The target is a transcriptional regulator from Halorubellus.

Target sequence: MSPDVSDLSLEKRVVLLGLASLEAEDGTPAHAPRVRRSCSERVAPHSEAVVGTLDEATVARALNELDASGHVDRVTPDTTSAVGKGRPEFALAAPTDAALSALGDDDALADAVDAVRDAT

Starting nanobody, numbered sequentially along the chain: QVQLQESGGGLVQAGGSLRLSCAASRSTDNIYYMNWYRQPPGMQRELVATIAKDDSTFYADSVKGRFTISRDRARNTVYLQMNSLKPEDTGVYYCNAFADDPELGGFYDYWGQGTQVTVSS

Backbone model:
């Protein structure tokens, strides 16, 4: 079942695609700075709609909200009890192909999705 | 550093209600998100509800309309009001704070110890 991305802001869709690009190369779970780099290196060059640079705070907030909406899973580090501090990592909640198909329906991201598919 | 203490878990019959509390060791005004997660028996931890710094809220589809997250800023406490409970809501409920750490740089999760919720049929 393909995820429903139609209600996501462009910012969240860009972050989701950046994460999907990492997942396609076995690069997840990933923390926010790595997702940010994926967005700037793999998504933004292929989309005229993406202007400016997403900062880490913006990416981190988008990942939290994507977790809340069920598009992303927050992965707990293996090293801890329930109590403690950890650096969160994130992975797609849906299979990579399903996420890419849903995101590819967006004209703003279609070229970026094609680029992610071609690189895998 | 943020230390979190959950309370309010217990055994309740289906259709019943519980209110969970999460007391934070410092003001929540500058914490980006306070989240409730749950871990059902034998399953992975899943996000249930989130409250943002600006008090906007988000819920998992499975709990929408039944659960309400809220915050008492004066007490540094976040609540999860759980109504119309079902056996499927059984699990350990964890409070999480997602916050900037000025000493280490970047964003971190802080987790409480969890509180058990058991919903009997």
């Amino acid at each position: 079942m393909s995820p429903d991305v139609s209600d996501l802001s462009l910012e969240k869709r860009v972050v989701l695609l950046g994460l999907a690009s990492l997942e396609a190369e076995d690069g997840t779970p990933a923390h926010a700075p790595r997702v940010r780099r994926s967005c700037s290196e793999r998504v933004a060059p292929h989309s005229e709609a993406v202007v400016g640079t997403l900062d880490e705070a913006t990416v981190a907030r988008a990942l939290n909200e994507l977790d809340a909406s069920g598009h992303v899973d927050r992965v707990t580090p293996d090293t801890t009890s329930a109590v403690g501090k950890g650096r969160p990592e994130f992975a797609l909640a849906a299979p990579t192909d399903a996420a890419l198909s849903a995101l590819g329906d967006d004209d703003a991201l279609a070229d970026a999705v094609d680029a992610v598919r071609d690189a895998t | 550093q943020v230390q979190l203490q959950e309370s309010g878990g217990g055994l309740v019959q289906a259709g019943g209600s519980l209110r969970l509390s999460c007391a934070a060791s410092r003001s929540t005004d500058n914490i980006y998100y306070m989240n409730w997660y749950r871990q059902p028996p034998g399953m992975q931890r899943e996000l249930v509800a989130t409250i943002a710094k600006d008090d906007s809220t988000f819920y998992a589809d499975s709990v929408k309309g039944r659960f309400t997250i809220s915050r008492d800023r004066a007490r540094n406490t976040v609540y999860l009001q759980m109504n119309s409970l079902k056996p499927e809501d059984t699990g350990v409920y964890y409070c999480n704070a997602f916050a900037d750490d000025p000493e280490l740089g970047g964003f971190y999760d802080y987790w409480g110890q969890g509180t058990q919720v058991t919903v009997s049929s």

All structures and outcomes here are computed predictions, and none has been confirmed by experiment.

The first trial changes the binder's Tyr32 to Arg, in CDR1, and the variant underperforms the starting design in silico. The tyrosine rests against the target's Arg61, whereas the arginine variant cannot be placed reliably. Repulsion between two positive side chains is a likely cause.

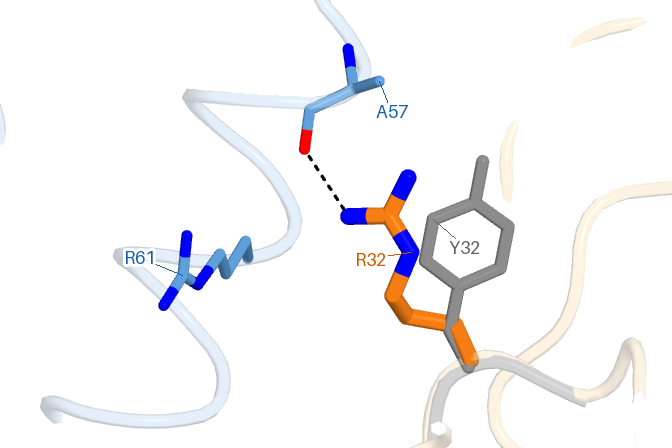
Tyr32 to Arg near target Ala57 and Arg61, with the old side chain gray, the new one orange and target residues blue. The close-ups each come from a single predicted structure, whose polar contacts are dashed; a bond that most other predictions lack is treated as absent in the text.

With Tyr32 to Glu instead, the modelled interface improves greatly. Glutamate still lies against the target's Arg61 and now forms a salt bridge with it, while the binder's Tyr110 gains a hydrogen bond to target Lys85. Taken with the arginine result, this suggests that the site favors negative charge. The Glu32 design becomes the running best.

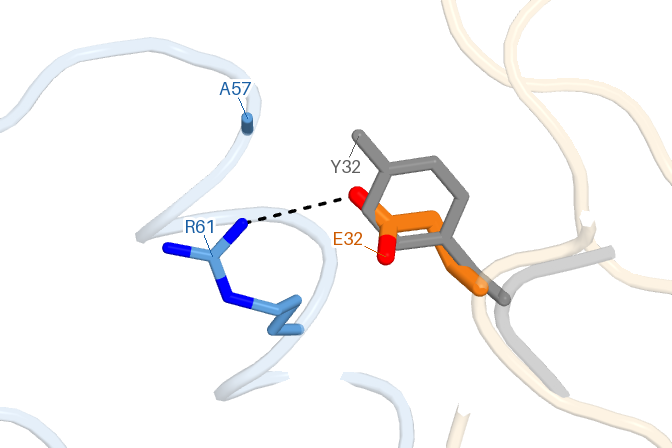
Tyr32 to Glu, with target Ala57 and Arg61.

Asn35 to Thr, also in CDR1, is inferior by the score. Asparagine hydrogen-bonds to the target's Asn64, but threonine, probably too short to reach, finds no lasting partner. The binder's Thr50 also loses its hydrogen bond to that residue, and its Tyr37 no longer packs against target Arg74. Asn35 stays.

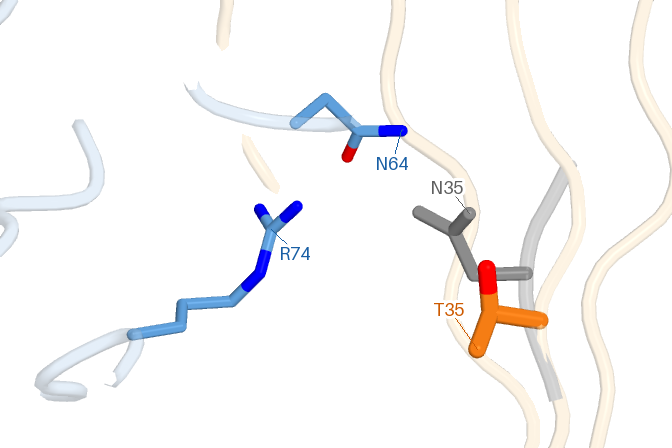
Asn35 to Thr, with target Asn64 and Arg74.

The next trial pairs Phe58 to Ile with Tyr59 to Leu in CDR2, and it outperforms the running best in silico. Phe58 meets the target's helix at Glu65, while the branched isoleucine covers Ala68 as well. Residue 59 only grazes that alanine before and after. The gain comes despite lost hydrogen bonds from binder Tyr33 and Tyr37 to target Glu65 and Asp67. A snugger fit at 58 is plausible, though this trial cannot separate the mutations. Both are carried forward.

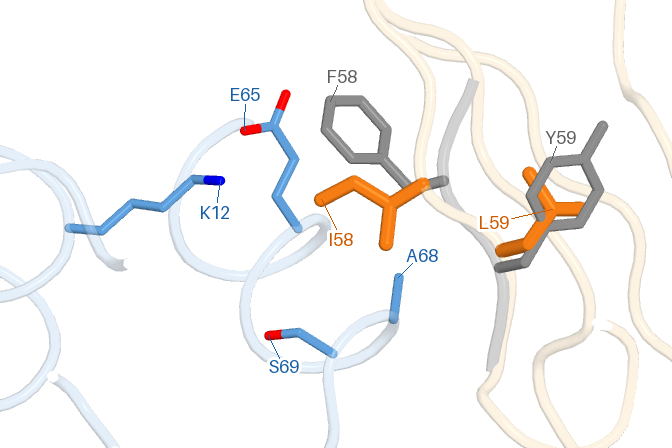
Phe58 to Ile and Tyr59 to Leu, with target Lys12, Glu65, Ala68 and Ser69.

In CDR3, Tyr108 to Phe leaves the modelled interface essentially unchanged. Either ring lies against Gly86 and Arg87 in the target's loop, so the hydroxyl appears to add little. The running best keeps its tyrosine.

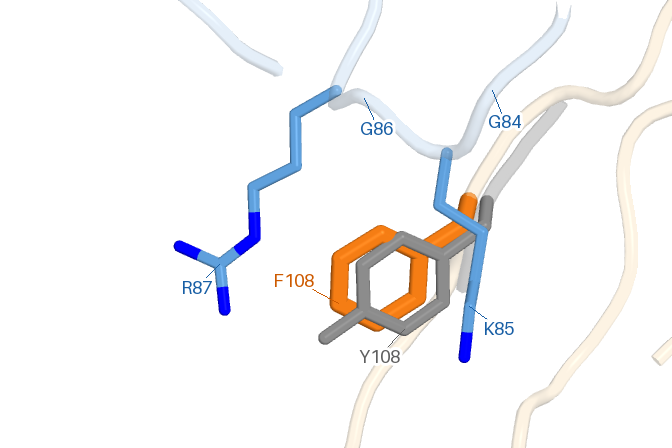
Tyr108 to Phe beside the target loop from Gly84 to Arg87.

When Phe98 is changed to His, also in CDR3, the modelled interface deteriorates sharply. Phenylalanine spans the target's Ala60 and Pro88, linking helix and loop, but histidine keeps only the proline contact. A smaller, more polar ring presumably covers this nonpolar patch poorly, and a new hydrogen bond from binder Tyr33 to target Arg74 does not compensate.

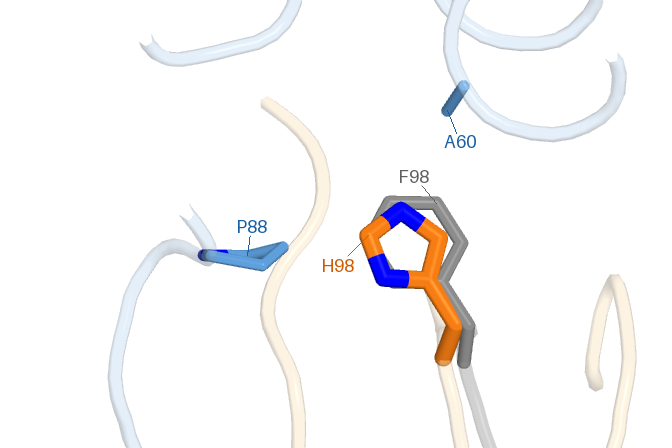
Phe98 to His, with target Ala60 and Pro88.

Phe98 to Leu is also far inferior by the score. Leucine holds on to the target's Pro88 and reaches Asn64, but gives up Ala60, and several neighboring contacts rearrange. Hydrophobicity alone seems insufficient here; the breadth of the phenyl ring probably matters too. Phe98 is retained.

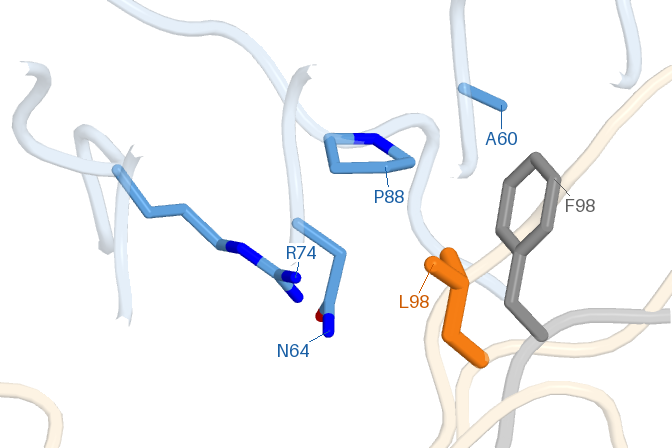
Phe98 to Leu, with target Ala60, Asn64, Arg74 and Pro88.

Asn96 to His, at the base of CDR3, underperforms in silico and is set aside. Both side chains merely brush the target's Arg74, and the one contact lost is between binder Tyr33 and target Ala60. The contacts offer no clear explanation.

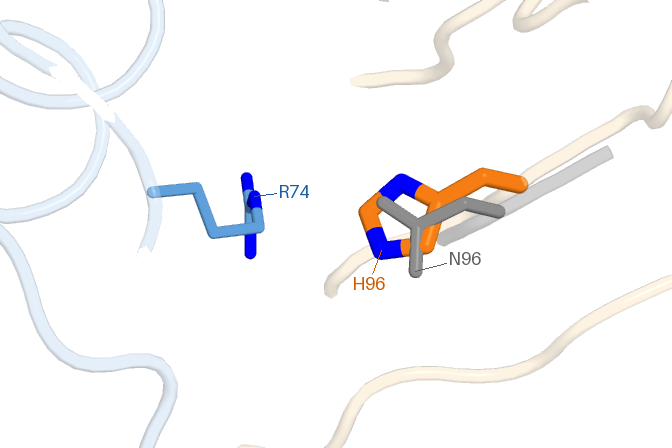
Asn96 to His near target Arg74.

Ile58 to Phe restores the original residue while keeping Leu59, and the modelled interface deteriorates markedly. The ring touches the target's Glu65 but loses Ala68. This isolates position 58 and suggests that isoleucine, fitting against both helix residues, drove the gain from the earlier pair. Ile58 remains.

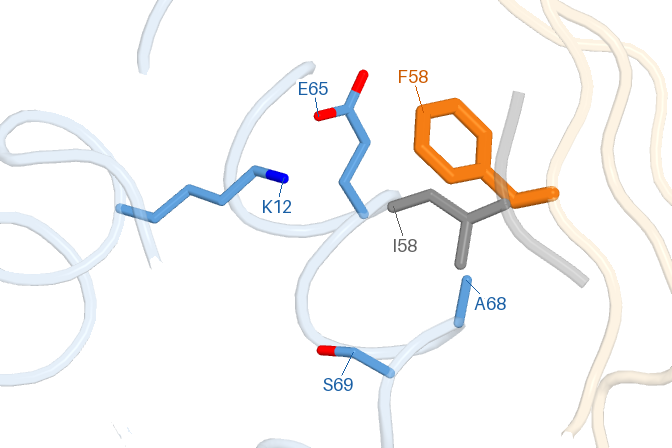
Ile58 to Phe, with target Lys12, Glu65, Ala68 and Ser69.

Back in CDR1, Glu32 to Asp is superior by the score. The shorter side chain gives up the salt bridge to the target's Arg61, which it now only skims, and the packing against Ala57. Meanwhile the binder's Tyr33 and Tyr37 regain their hydrogen bonds to target Glu65 and Asp67. Aspartate may keep a favorable charge near the arginine while letting its neighbors settle, although the same bonds return with Leu98 and so cannot guarantee a gain. Asp32 joins the running best.

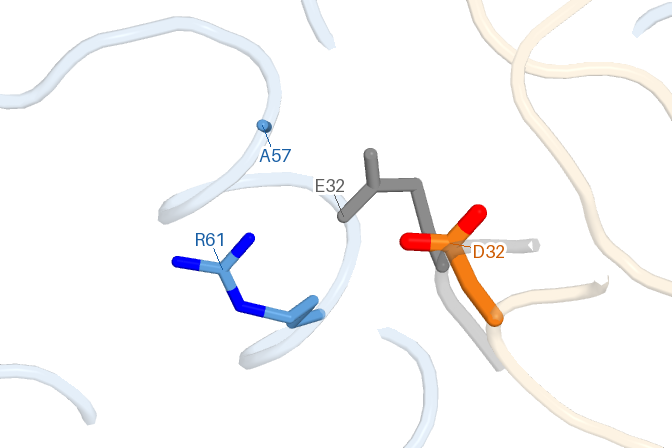
Glu32 to Asp, with target Ala57 and Arg61.

Tyr110 to His, in CDR3, underperforms by a wide margin in silico. Tyrosine lies along the target's Lys85, and with histidine the prediction finds no dependable arrangement of the complex. The larger ring may be needed to cover the lysine's aliphatic stem.

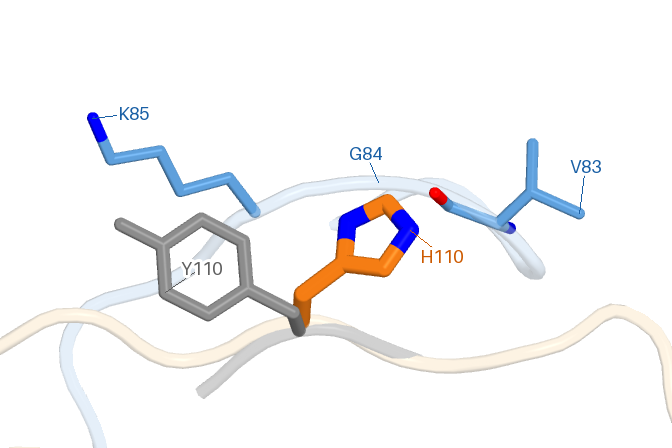
Tyr110 to His, laid onto the earlier design's pose, with target Val83, Gly84 and Lys85.

Next door, Asp109 to Lys is far inferior by the score. Aspartate forms a salt bridge with the target's Arg74, packs against Pro88 and makes a main-chain hydrogen bond with Gly86. The lysine variant has no trustworthy placement, plausibly because attraction to the arginine turns into repulsion.

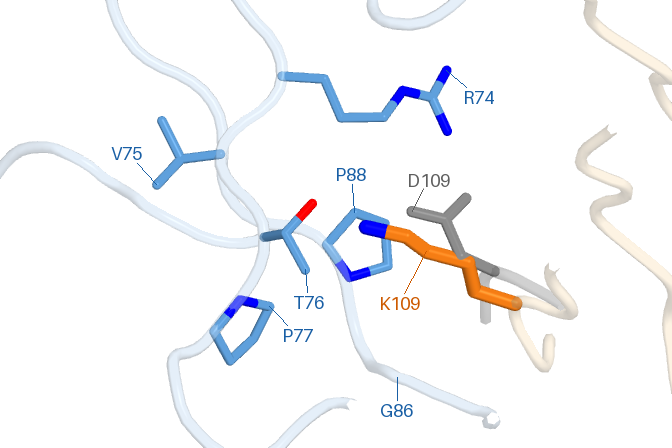
Asp109 to Lys, laid onto the earlier design's pose, with target residues including Arg74, Gly86 and Pro88.

With Phe107 to Glu in CDR3, the modelled interface deteriorates severely. The phenyl ring covers Ala57 and Ala60 on the target's helix, and after the mutation the binder's position becomes uncertain. Alanine methyl groups offer a carboxylate nothing in exchange for the water it must shed, which probably explains the loss.

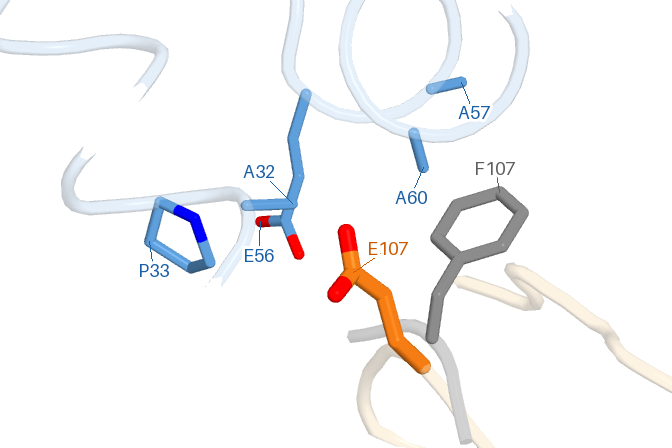
Phe107 to Glu, laid onto the earlier design's pose, with target residues including Glu56, Ala57 and Ala60.

Combining Tyr33 to Ser in CDR1 with Ile58 to Val in CDR2 gives a design that underperforms heavily in silico. Tyr33 packs against the target's Arg61, Asn64 and Glu65, hydrogen-bonding to the arginine's backbone and to the glutamate. Serine offers only a hydrogen bond to Asn64, which loses its bond to the binder's Asn35. Valine leaves target Glu65 and scarcely reaches Ala68. Both mutations remove bulk from the helix contact, and either could be responsible.

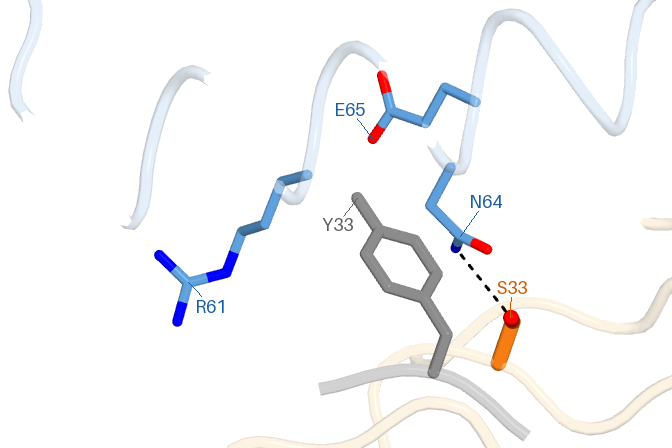
Tyr33 to Ser, with target Arg61, Asn64 and Glu65.

Asp109 to Tyr, in CDR3, is far inferior to the running best by the score. Tyrosine cannot replace the salt bridge to the target's Arg74, and no convincing complex emerges. Even an uncharged replacement is costly, though the ring's bulk may contribute.

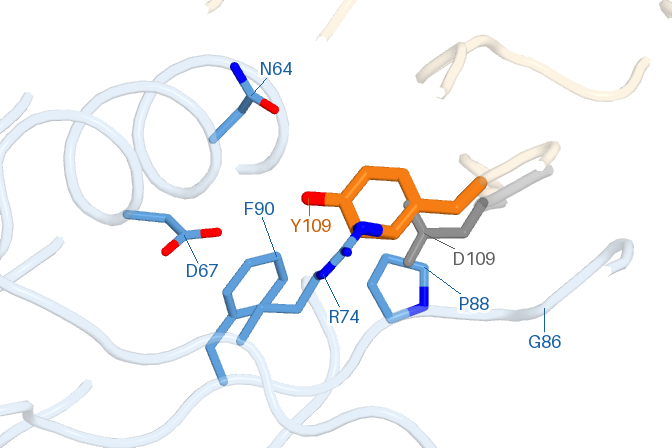
Asp109 to Tyr, with target residues including Arg74, Gly86, Pro88 and Phe90.

Tyr33 to Arg and Asn35 to Gln come together in CDR1, and the modelled interface deteriorates steeply. The original residues both meet the target's Asn64, while the variant cannot be positioned with confidence. Arginine would bring positive charge beside target Arg61, and glutamine may be too long for the existing hydrogen bond, but their effects cannot be separated.

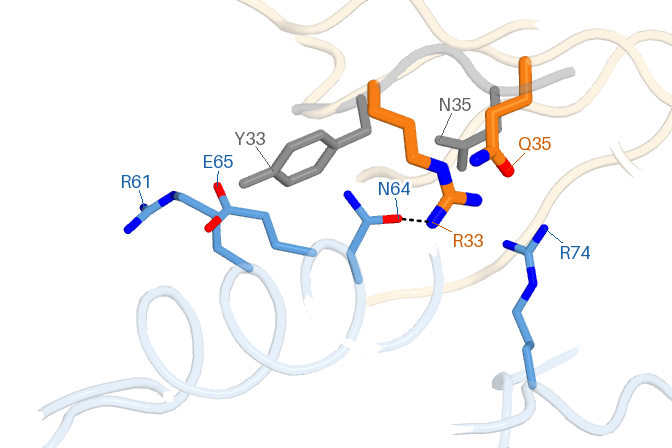
Tyr33 to Arg and Asn35 to Gln, with target Arg61, Asn64, Glu65 and Arg74.

A trial joining Thr50 to Pro in CDR2 with Phe98 to Tyr in CDR3 strongly underperforms in silico. Proline still touches the target's Ala68 but lacks the hydroxyl that could bond to Asn64. Tyrosine keeps target Ala60, Asn64 and Pro88 and adds a hydrogen bond to the Ala60 backbone, yet loses the Arg74 contact that Phe98 makes in the running best. The cost could come from either mutation or both.

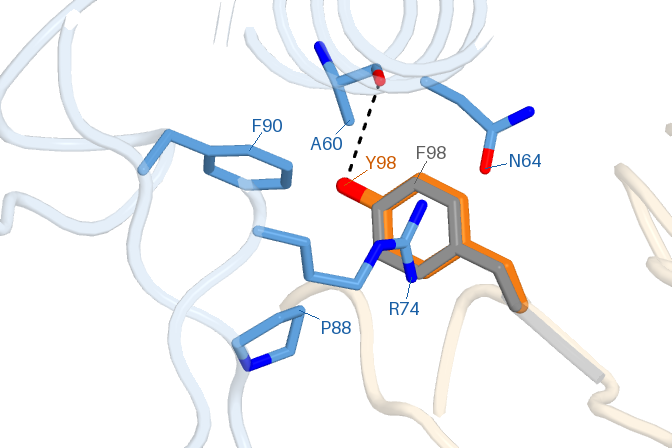
Phe98 to Tyr, with target Ala60, Asn64, Arg74, Pro88 and Phe90.

Asp109 to Leu, in CDR3, is far inferior by the score. Leucine is close to aspartate in shape but has no charge to pair with the target's Arg74, and the binding mode is left unresolved. With lysine, tyrosine and leucine all faring poorly, the missing carboxylate is the simplest common explanation.

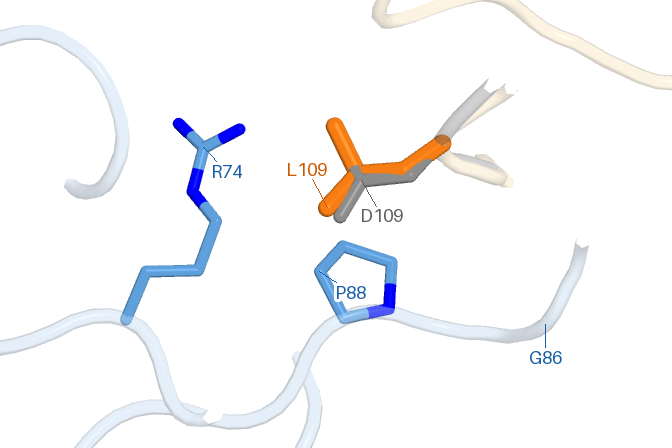
Asp109 to Leu, with target Arg74, Gly86 and Pro88.

The best design overall carries Tyr32 to Asp, Phe58 to Ile and Tyr59 to Leu. It far outperforms the starting nanobody in silico, and its interface is predicted with confidence.

Final sequence: QVQLQESGGGLVQAGGSLRLSCAASRSTDNIDYMNWYRQPPGMQRELVATIAKDDSTILADSVKGRFTISRDRARNTVYLQMNSLKPEDTGVYYCNAFADDPELGGFYDYWGQGTQVTVSS

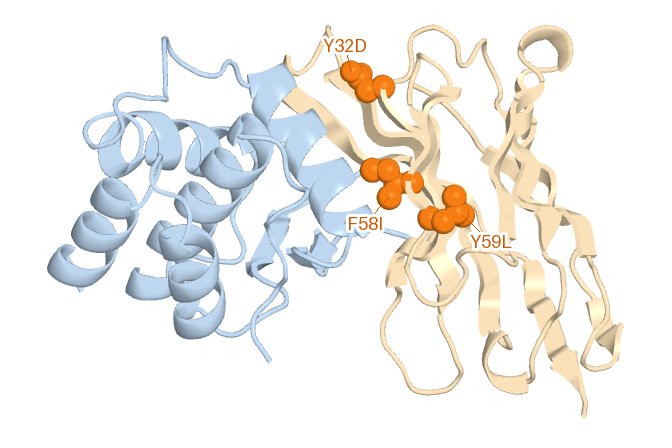
The whole final complex, with the target pale blue, the binder pale orange and side chains that differ from the start as orange spheres.

The predictions favor a binder that engages the target's helix from Ala57 to Ala68, its Arg74 and its loop from Ala82 to Pro88. Along the helix, they prefer an acidic residue at binder position 32, with Asp ahead of Glu, and Ile over Phe at 58. They also favor keeping the binder's Tyr33, Asn35 and Thr50 around target Asn64, although 33 and 50 are changed only in pairs. Phenylalanines at 98 and 107 suit the nonpolar surface around target Ala60.

Toward the strand and loop, the predictions favor Asp109 opposite target Arg74 and Tyr110 against target Lys85, while binder position 108 accepts Tyr or Phe. The binder's Tyr37, Leu47, Asp101, Trp111 and Gln113 add contacts whose importance is untested, and Leu59 has no demonstrated benefit of its own. The changes to avoid, on this computed evidence, are positive charge beside the target's arginines, loss of the carboxylate at 109, a shorter side chain at 35, histidine at 96, and smaller or more polar replacements for the rings at 98, 107 and 110.